Side-chain preferences of a minibinder against an IrrE N-terminal-like domain

The starting design was a 64-residue minibinder that laid its first helix across a largely hydrophobic surface of its target, an IrrE N-terminal-like domain-containing protein from Cytophagales, and paired a short strand with a target strand.

Target sequence: MSTNSLSFAFRQRCESIATEQRYLLKKLAFDPLPAIDLANILGAHLQSTEQIGIDVDALNELMGAQNWSAMLFGANPPMIIYRPDHSLARLESDLMHELAHILLKHPYGRYDPATGKISKNSQHEHEADYLGSCLQIPRRGMQWAAQLGLTIDQTALHFCASTQMVEWRSRMTGIRLL

Starting design: MKKKLSKEEKLLEILALAIYKVYGPESPEELERVIEENGYQIEFADGRKKYPDFEIAKRVFEKR

Modelled complex:
Amino acid sequence: MSTNSLSFAFRQRCESIATEQRYLLKKLAFDPLPAIDLANILGAHLQSTEQIGIDVDALNELMGAQNWSAMLFGANPPMIIYRPDHSLARLESDLMHELAHILLKHPYGRYDPATGKISKNSQHEHEADYLGSCLQIPRRGMQWAAQLGLTIDQTALHFCASTQMVEWRSRMTGIRLL
Amino acid sequence: MKKKLSKEEKLLEILALAIYKVYGPESPEELERVIEENGYQIEFADGRKKYPDFEIAKRVFEKR
């Protein structure tokens, strides 16, 4: 996944969107932002596979893979179905990715029953990855962590993100942590 | 005796189950109405857009 195809203007727009969403939720850049809270303000419904009573293995079979964490279904309001058995940090990043599609008004993916795959626009996936990362850890959140001398691990714990996400934010923003 | 569902039908049924849990309809007719009113659909690779139909709504109530 590469952000090299994303313009500086788009990256700035993503930081602005993340700031705007945080403002609506009365969150500052250093506050953790639970994806559930963002979903609620966007009007999206979150339902786990356990809540709807389906076997994750049945979904794995339909999707032809076991590496998915969340699926976004088209609607007004949107429906997001997620599996609860992956780590919280992975779920948070996958939910933020889906919420980013909503915020950017991307068209929904198309399911191919012959392959079990959801086809998606690759540029839109790069955009959603970038915005999702800003929603989880905005640039000013990285600045705050650096000013406090937090490690990558401490920052990941604080924002409920993976260490890989924090490392990626560090590279994308140029803000280095301990 | 259960009918074997296509992958399309299985995915539409999963969506209908999620809608059932969120909105709490009391009948298959109410579930169908919620689906239609809110535009819950799946887009497929060939460009078709399908909603969970009434037969799927009935199966949701049989499984609950």

Along the binder's helix, Leu11, Ile14, Leu15 and Ala18 covered a patch that included target Ile52, Ile54, Phe73, Met79 and Ile81. Binder Glu43 and Ala45 formed backbone hydrogen bonds with target Tyr111, while binder Asn38 and Tyr40 held the target loop around Asn76. All structures and binding outcomes described here came from computational prediction, not measurement.

The first mutant carried valine in place of Lys7, methionine in place of Ile14 and leucine in place of Asn38, and predicted affinity decreased sharply. Met14 reached further, to target Phe73 and Ile81, but Val7 lost target Pro113, and Leu38 lost the backbone hydrogen bond with target Asn76.

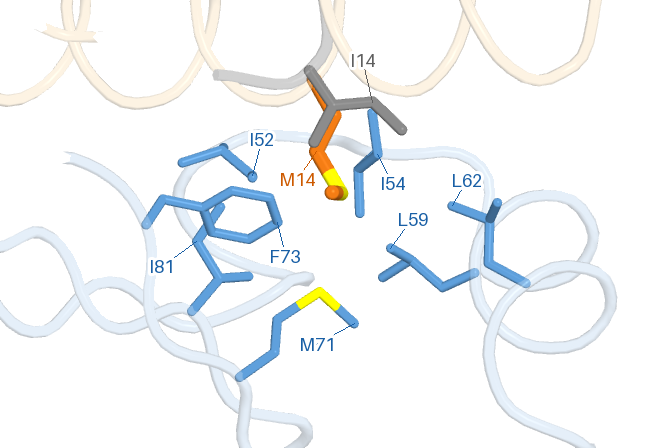
Methionine in place of Ile14 near target Ile54, Leu59, Phe73 and Ile81, with the old side chain gray, the new one orange and target residues blue. The close-ups each come from a single predicted structure, whose polar contacts are dashed; the text goes by what most predictions agree on, which may be fewer bonds.

With valine in place of Leu15 and leucine in place of both Tyr23 and Asn38, predicted binding was greatly reduced from the start. Leu38 kept its backbone bond this time, but Val15 no longer reached target Met79 and Leu23 left target His45, suggesting that the smaller side chains covered too little surface.

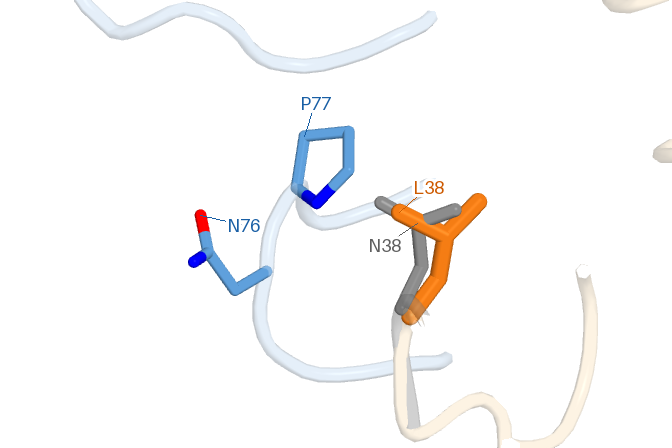
Leucine in place of Asn38, beside target Asn76 and Pro77.

Tryptophan in place of Leu17, with serine in place of both Ala18 and Phe44, made the starting design far less likely to bind, by the model. Trp17 only grazed the target, Ser18 brought a hydroxyl into hydrophobic surroundings, and Ser44 gave up the ring that had rested against target Tyr111.

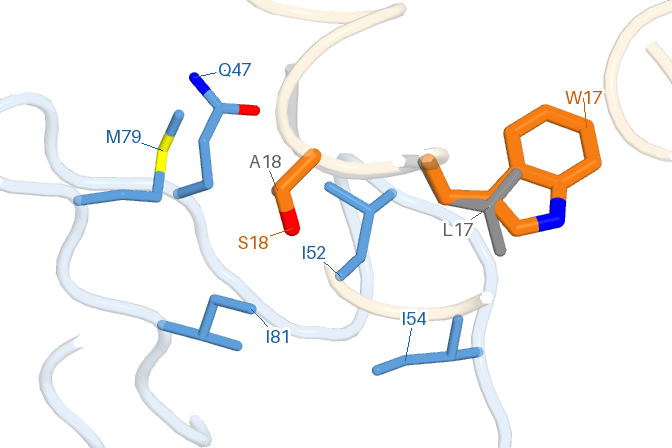
Serine in place of Ala18 and tryptophan in place of Leu17, near target Ile52, Ile54, Met79 and Ile81.

Arginine in place of Lys7, methionine in place of Leu11 and histidine in place of Asn38 together improved predicted binding. Arg7, whose guanidinium offers several hydrogen-bond donors, bonded to the target backbone at Glu61, Pro113 and Ala114. Met11 added contact with target Leu62, and His38 made a further hydrogen bond to the backbone of target Asn76. Any of these could have contributed, and all three swaps were carried forward in the current lead.

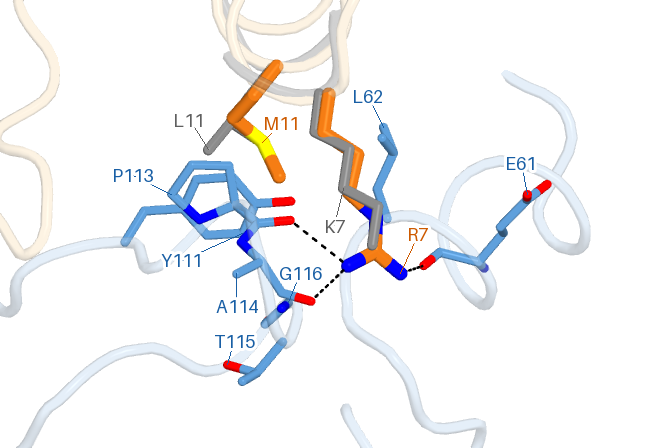
Arginine in place of Lys7 and methionine in place of Leu11, among target Glu61, Leu62, Tyr111, Pro113 and Ala114.

Methionine in place of Leu17, aspartate in place of Lys21 and asparagine in place of Glu43 left predicted binding essentially unchanged, so the current lead stood. Met17 still touched target Ile54, and Asp21 traded contact with target Gln51 for a hydrogen bond to the backbone of target Ile52. Asn43 preserved the strand pairing without the salt bridge to target Arg110, which therefore appeared dispensable.

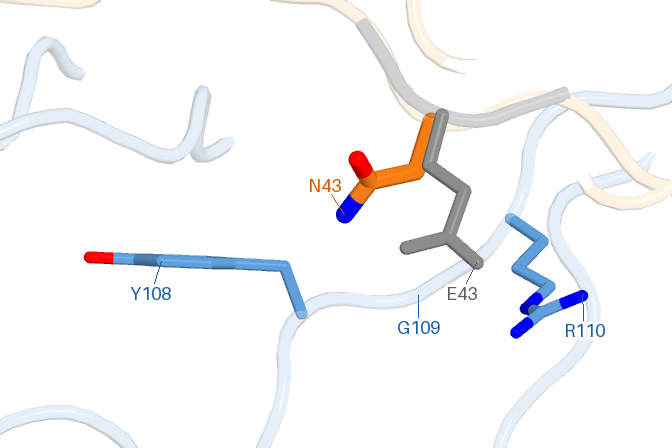
Asparagine in place of Glu43, beside target Tyr108 and Arg110.

Predicted affinity decreased with lysine in place of Arg7, alanine in place of Met11 and valine in place of Arg64. Lysine kept the charge but not the hydrogen bonds to the target backbone, and Ala11 fell short of target Leu62 and Phe73. Binder position 64 had no stable target contact either way.

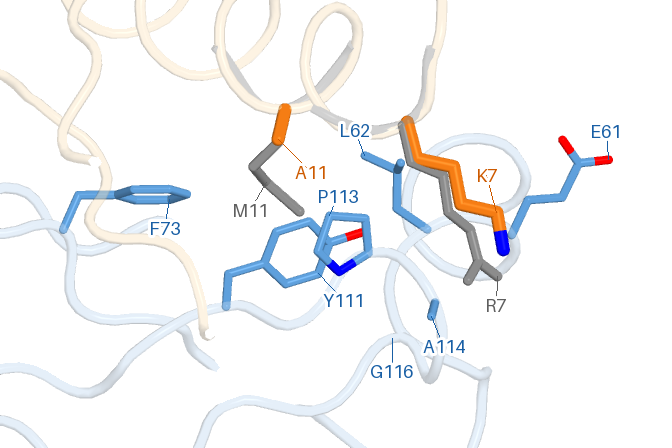
Lysine in place of Arg7 and alanine in place of Met11, near target Glu61, Leu62, Phe73 and Tyr111.

A mutant with leucine in place of Arg7 and serine in place of both Ala18 and Ala45 had much lower predicted affinity than the current lead. Leu7 found new neighbours, including target Met63, but its side chain could not donate hydrogen bonds. Ser18 lost target Ile52 and Ile81, and Ser45 lost target Asp112.

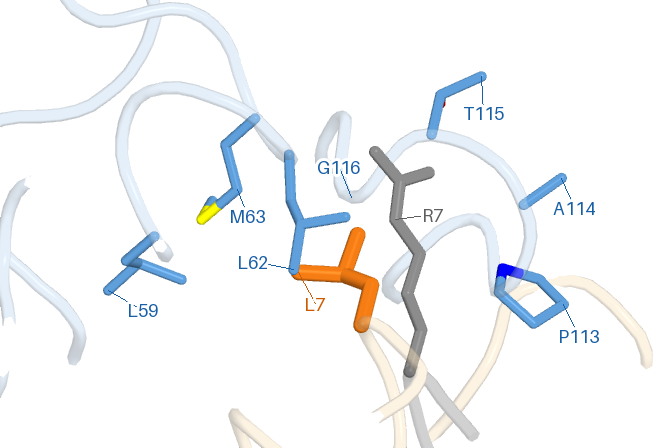
Leucine in place of Arg7, near target Leu62, Met63, Thr115 and Gly116.

The combination of arginine in place of Lys10, alanine in place of Leu15 and aspartate in place of Tyr40 was predicted to be harmful. Arg10 gained a salt bridge with target Glu61, but losses elsewhere apparently outweighed it. Ala15 no longer met target Phe73, and Asp40 lacked the tyrosine's contact with target Met79 and its hydrogen bond to the backbone of target Pro77.

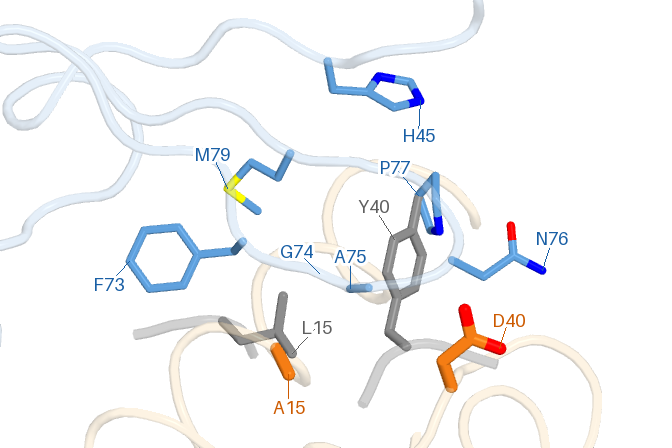
Aspartate in place of Tyr40 and alanine in place of Leu15, near target Phe73, Ala75, Pro77 and Met79.

Leucine in place of Arg7, tryptophan in place of His38 and phenylalanine in place of Glu43 strongly reduced predicted binding. The hydrogen bonds from binder positions 7 and 38 disappeared, as did the salt bridge to target Arg110. New contact between Phe43 and target Tyr108 seemed a poor exchange for these polar interactions.

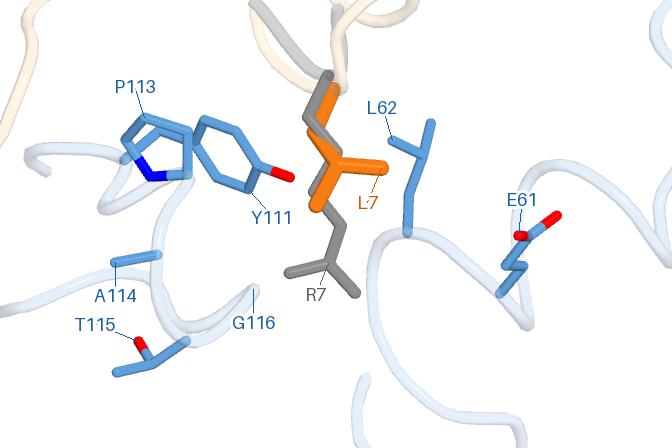
Leucine in place of Arg7, beside target Glu61, Leu62 and Pro113.

By the model, valine in place of Ala18, phenylalanine in place of Ile19 and leucine in place of Phe44 made binding much less likely. Val18 added bulk without gaining partners, while Phe19 settled against target Met79. Leu44 merely brushed target Tyr111 and Pro113, suggesting that this site needed a flat ring as well as hydrophobicity.

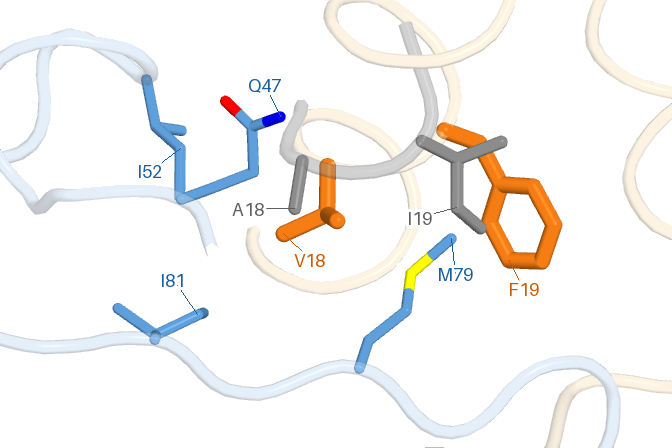
Valine in place of Ala18 and phenylalanine in place of Ile19, near target Ile52, Met79 and Ile81.

Arginine in place of Lys10, tryptophan in place of Tyr23 and lysine in place of Gln41 were together predicted to be harmless, but offered no gain and were not kept. Arg10 again paired with target Glu61, Trp23 exchanged a hydrogen bond to target His45 for contact with target Pro77, and Lys41 stayed peripheral.

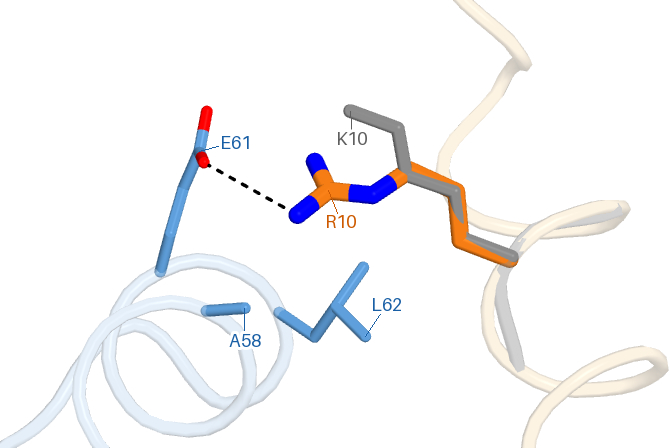
Arginine in place of Lys10, beside target Glu61 and Leu62.

With isoleucine in place of Leu15, phenylalanine in place of Ile19 and leucine in place of Tyr40, predicted affinity decreased steeply. Ile15 retained target Phe73, and Phe19 reached target Ala75 and Met79. Leu40, lacking both ring and hydroxyl, lost the hydrogen bond to target Pro77 and most of its hold on that loop, a plausible source of the decline.

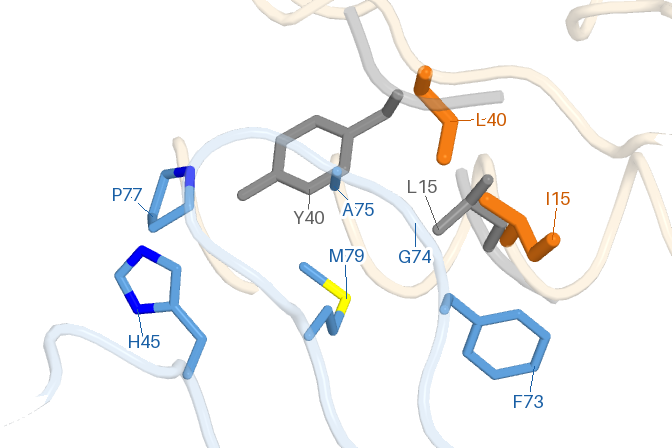
Leucine in place of Tyr40 and isoleucine in place of Leu15, near target Phe73, Ala75, Pro77 and Met79.

Isoleucine in place of Ala18, aspartate in place of Phe44 and valine in place of Ala45 were jointly predicted to be very harmful. Ile18 touched more of the hydrophobic patch and Val45 kept the alanine's contacts, but Asp44 scarcely met target Tyr111. Binder Arg7 also lost its bonds to target Glu61 and Pro113, perhaps because the helix sat differently.

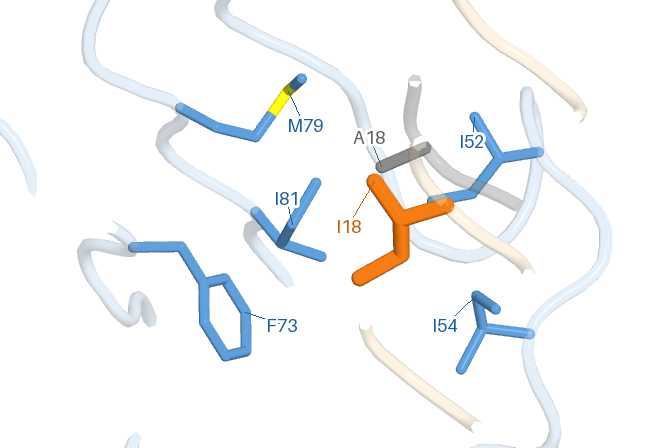
Isoleucine in place of Ala18, among target Ile52, Ile54, Phe73, Met79 and Ile81.

Predicted binding was greatly reduced by phenylalanine in place of Lys21, asparagine in place of Phe44 and alanine in place of Arg64. Phe21 lost target Gln51, and Ala64 remained outside the interface. Asn44 did not reproduce the ring's packing against target Tyr111 and Pro113, probably the larger cost.

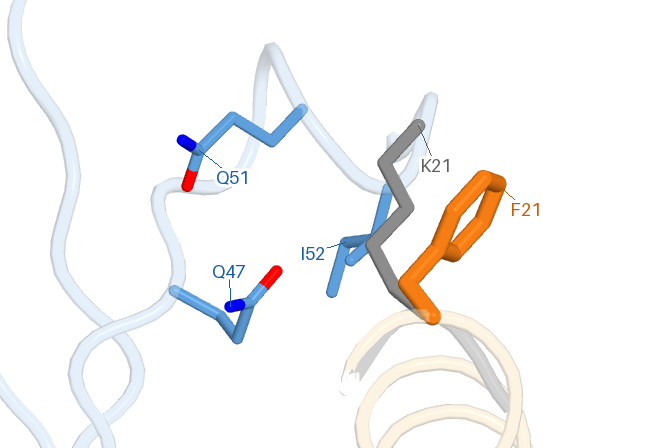
Phenylalanine in place of Lys21, beside target Gln47, Gln51 and Ile52.

A mutant bearing glutamine in place of Arg7 and methionine in place of both Leu15 and Ala18 was less likely to bind than the current lead, by the model. Met15 kept target Phe73, and Met18 spread to target Gln47 and Phe73. The shorter, neutral Gln7, however, made none of the arginine's hydrogen bonds, and binder His38 lost its backbone pairing with target Asn76.

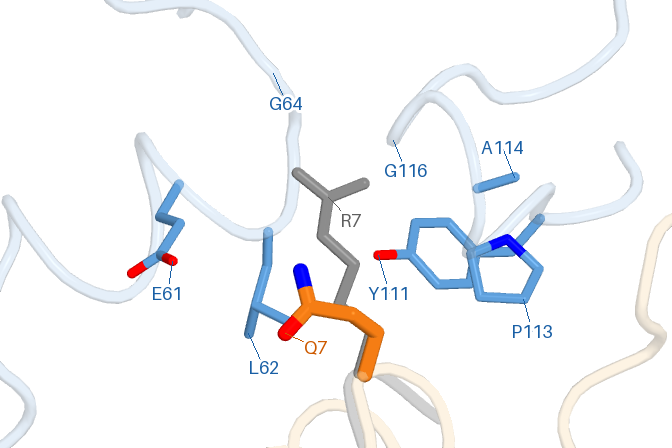
Glutamine in place of Arg7, near target Glu61, Leu62, Pro113 and Ala114.

With methionine in place of Leu17, alanine in place of Glu32 and asparagine in place of Glu43, predicted affinity increased, and the swaps were kept. Met17 and Asn43 behaved as in the earlier neutral mutant, so the difference lay in adding Ala32, retaining Lys21, or both. Binder position 32 made no lasting target contact, and the swapped residues' own contacts did not explain the gain. Elsewhere, binder Gln41 formed a backbone hydrogen bond with target Gly74, and binder Tyr40 shifted from target Ala75 to Gly74 and Pro77, possibly improving the fit to that loop.

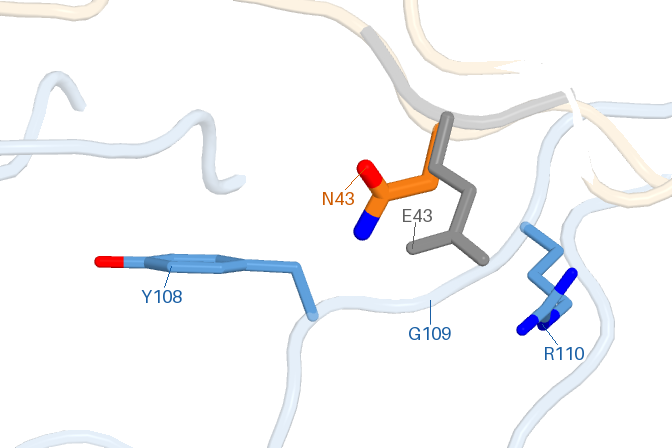
Asparagine in place of Glu43, near target Tyr108, Gly109 and Arg110.

This mutant was the best design overall, differing from the start by Arg7, Met11, Met17, Ala32, His38 and Asn43.

Final design: MKKKLSREEKMLEILAMAIYKVYGPESPEELARVIEEHGYQINFADGRKKYPDFEIAKRVFEKR

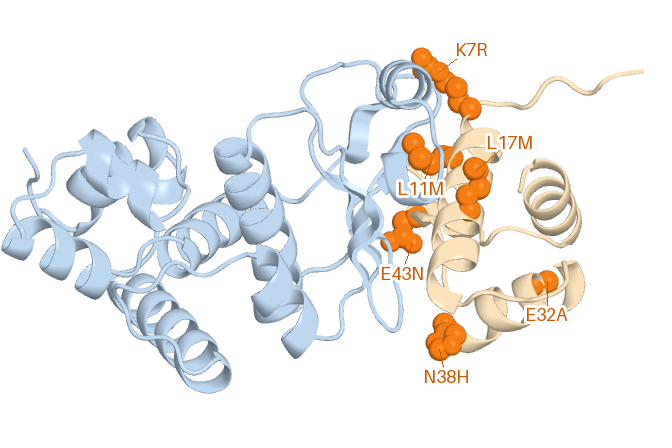
The final complex, with the target pale blue, the binder pale orange and the side chains that differ from the start as orange spheres.

Because swaps always came in groups, the preferences of single positions remained inferences. On the binder's first helix, the predictions favored arginine at 7 to bond with the target backbone, methionine at 11 and leucine at 15 to cover hydrophobic surface, and a small alanine at 18 against target Ile52, Met79 and Ile81. They favored histidine at 38 and tyrosine at 40 for hydrogen bonding to the target's Asn76 loop, and phenylalanine at 44 against target Tyr111, flanked by backbone pairing from binder positions 43 and 45. Salt bridges from binder positions 10 and 43 appeared optional. The swaps to avoid, by the model, were those that removed the rings at 40 or 44, sacrificed hydrogen bonds at 7 or 38, shortened 11 or 15, or made 18 polar or bulky.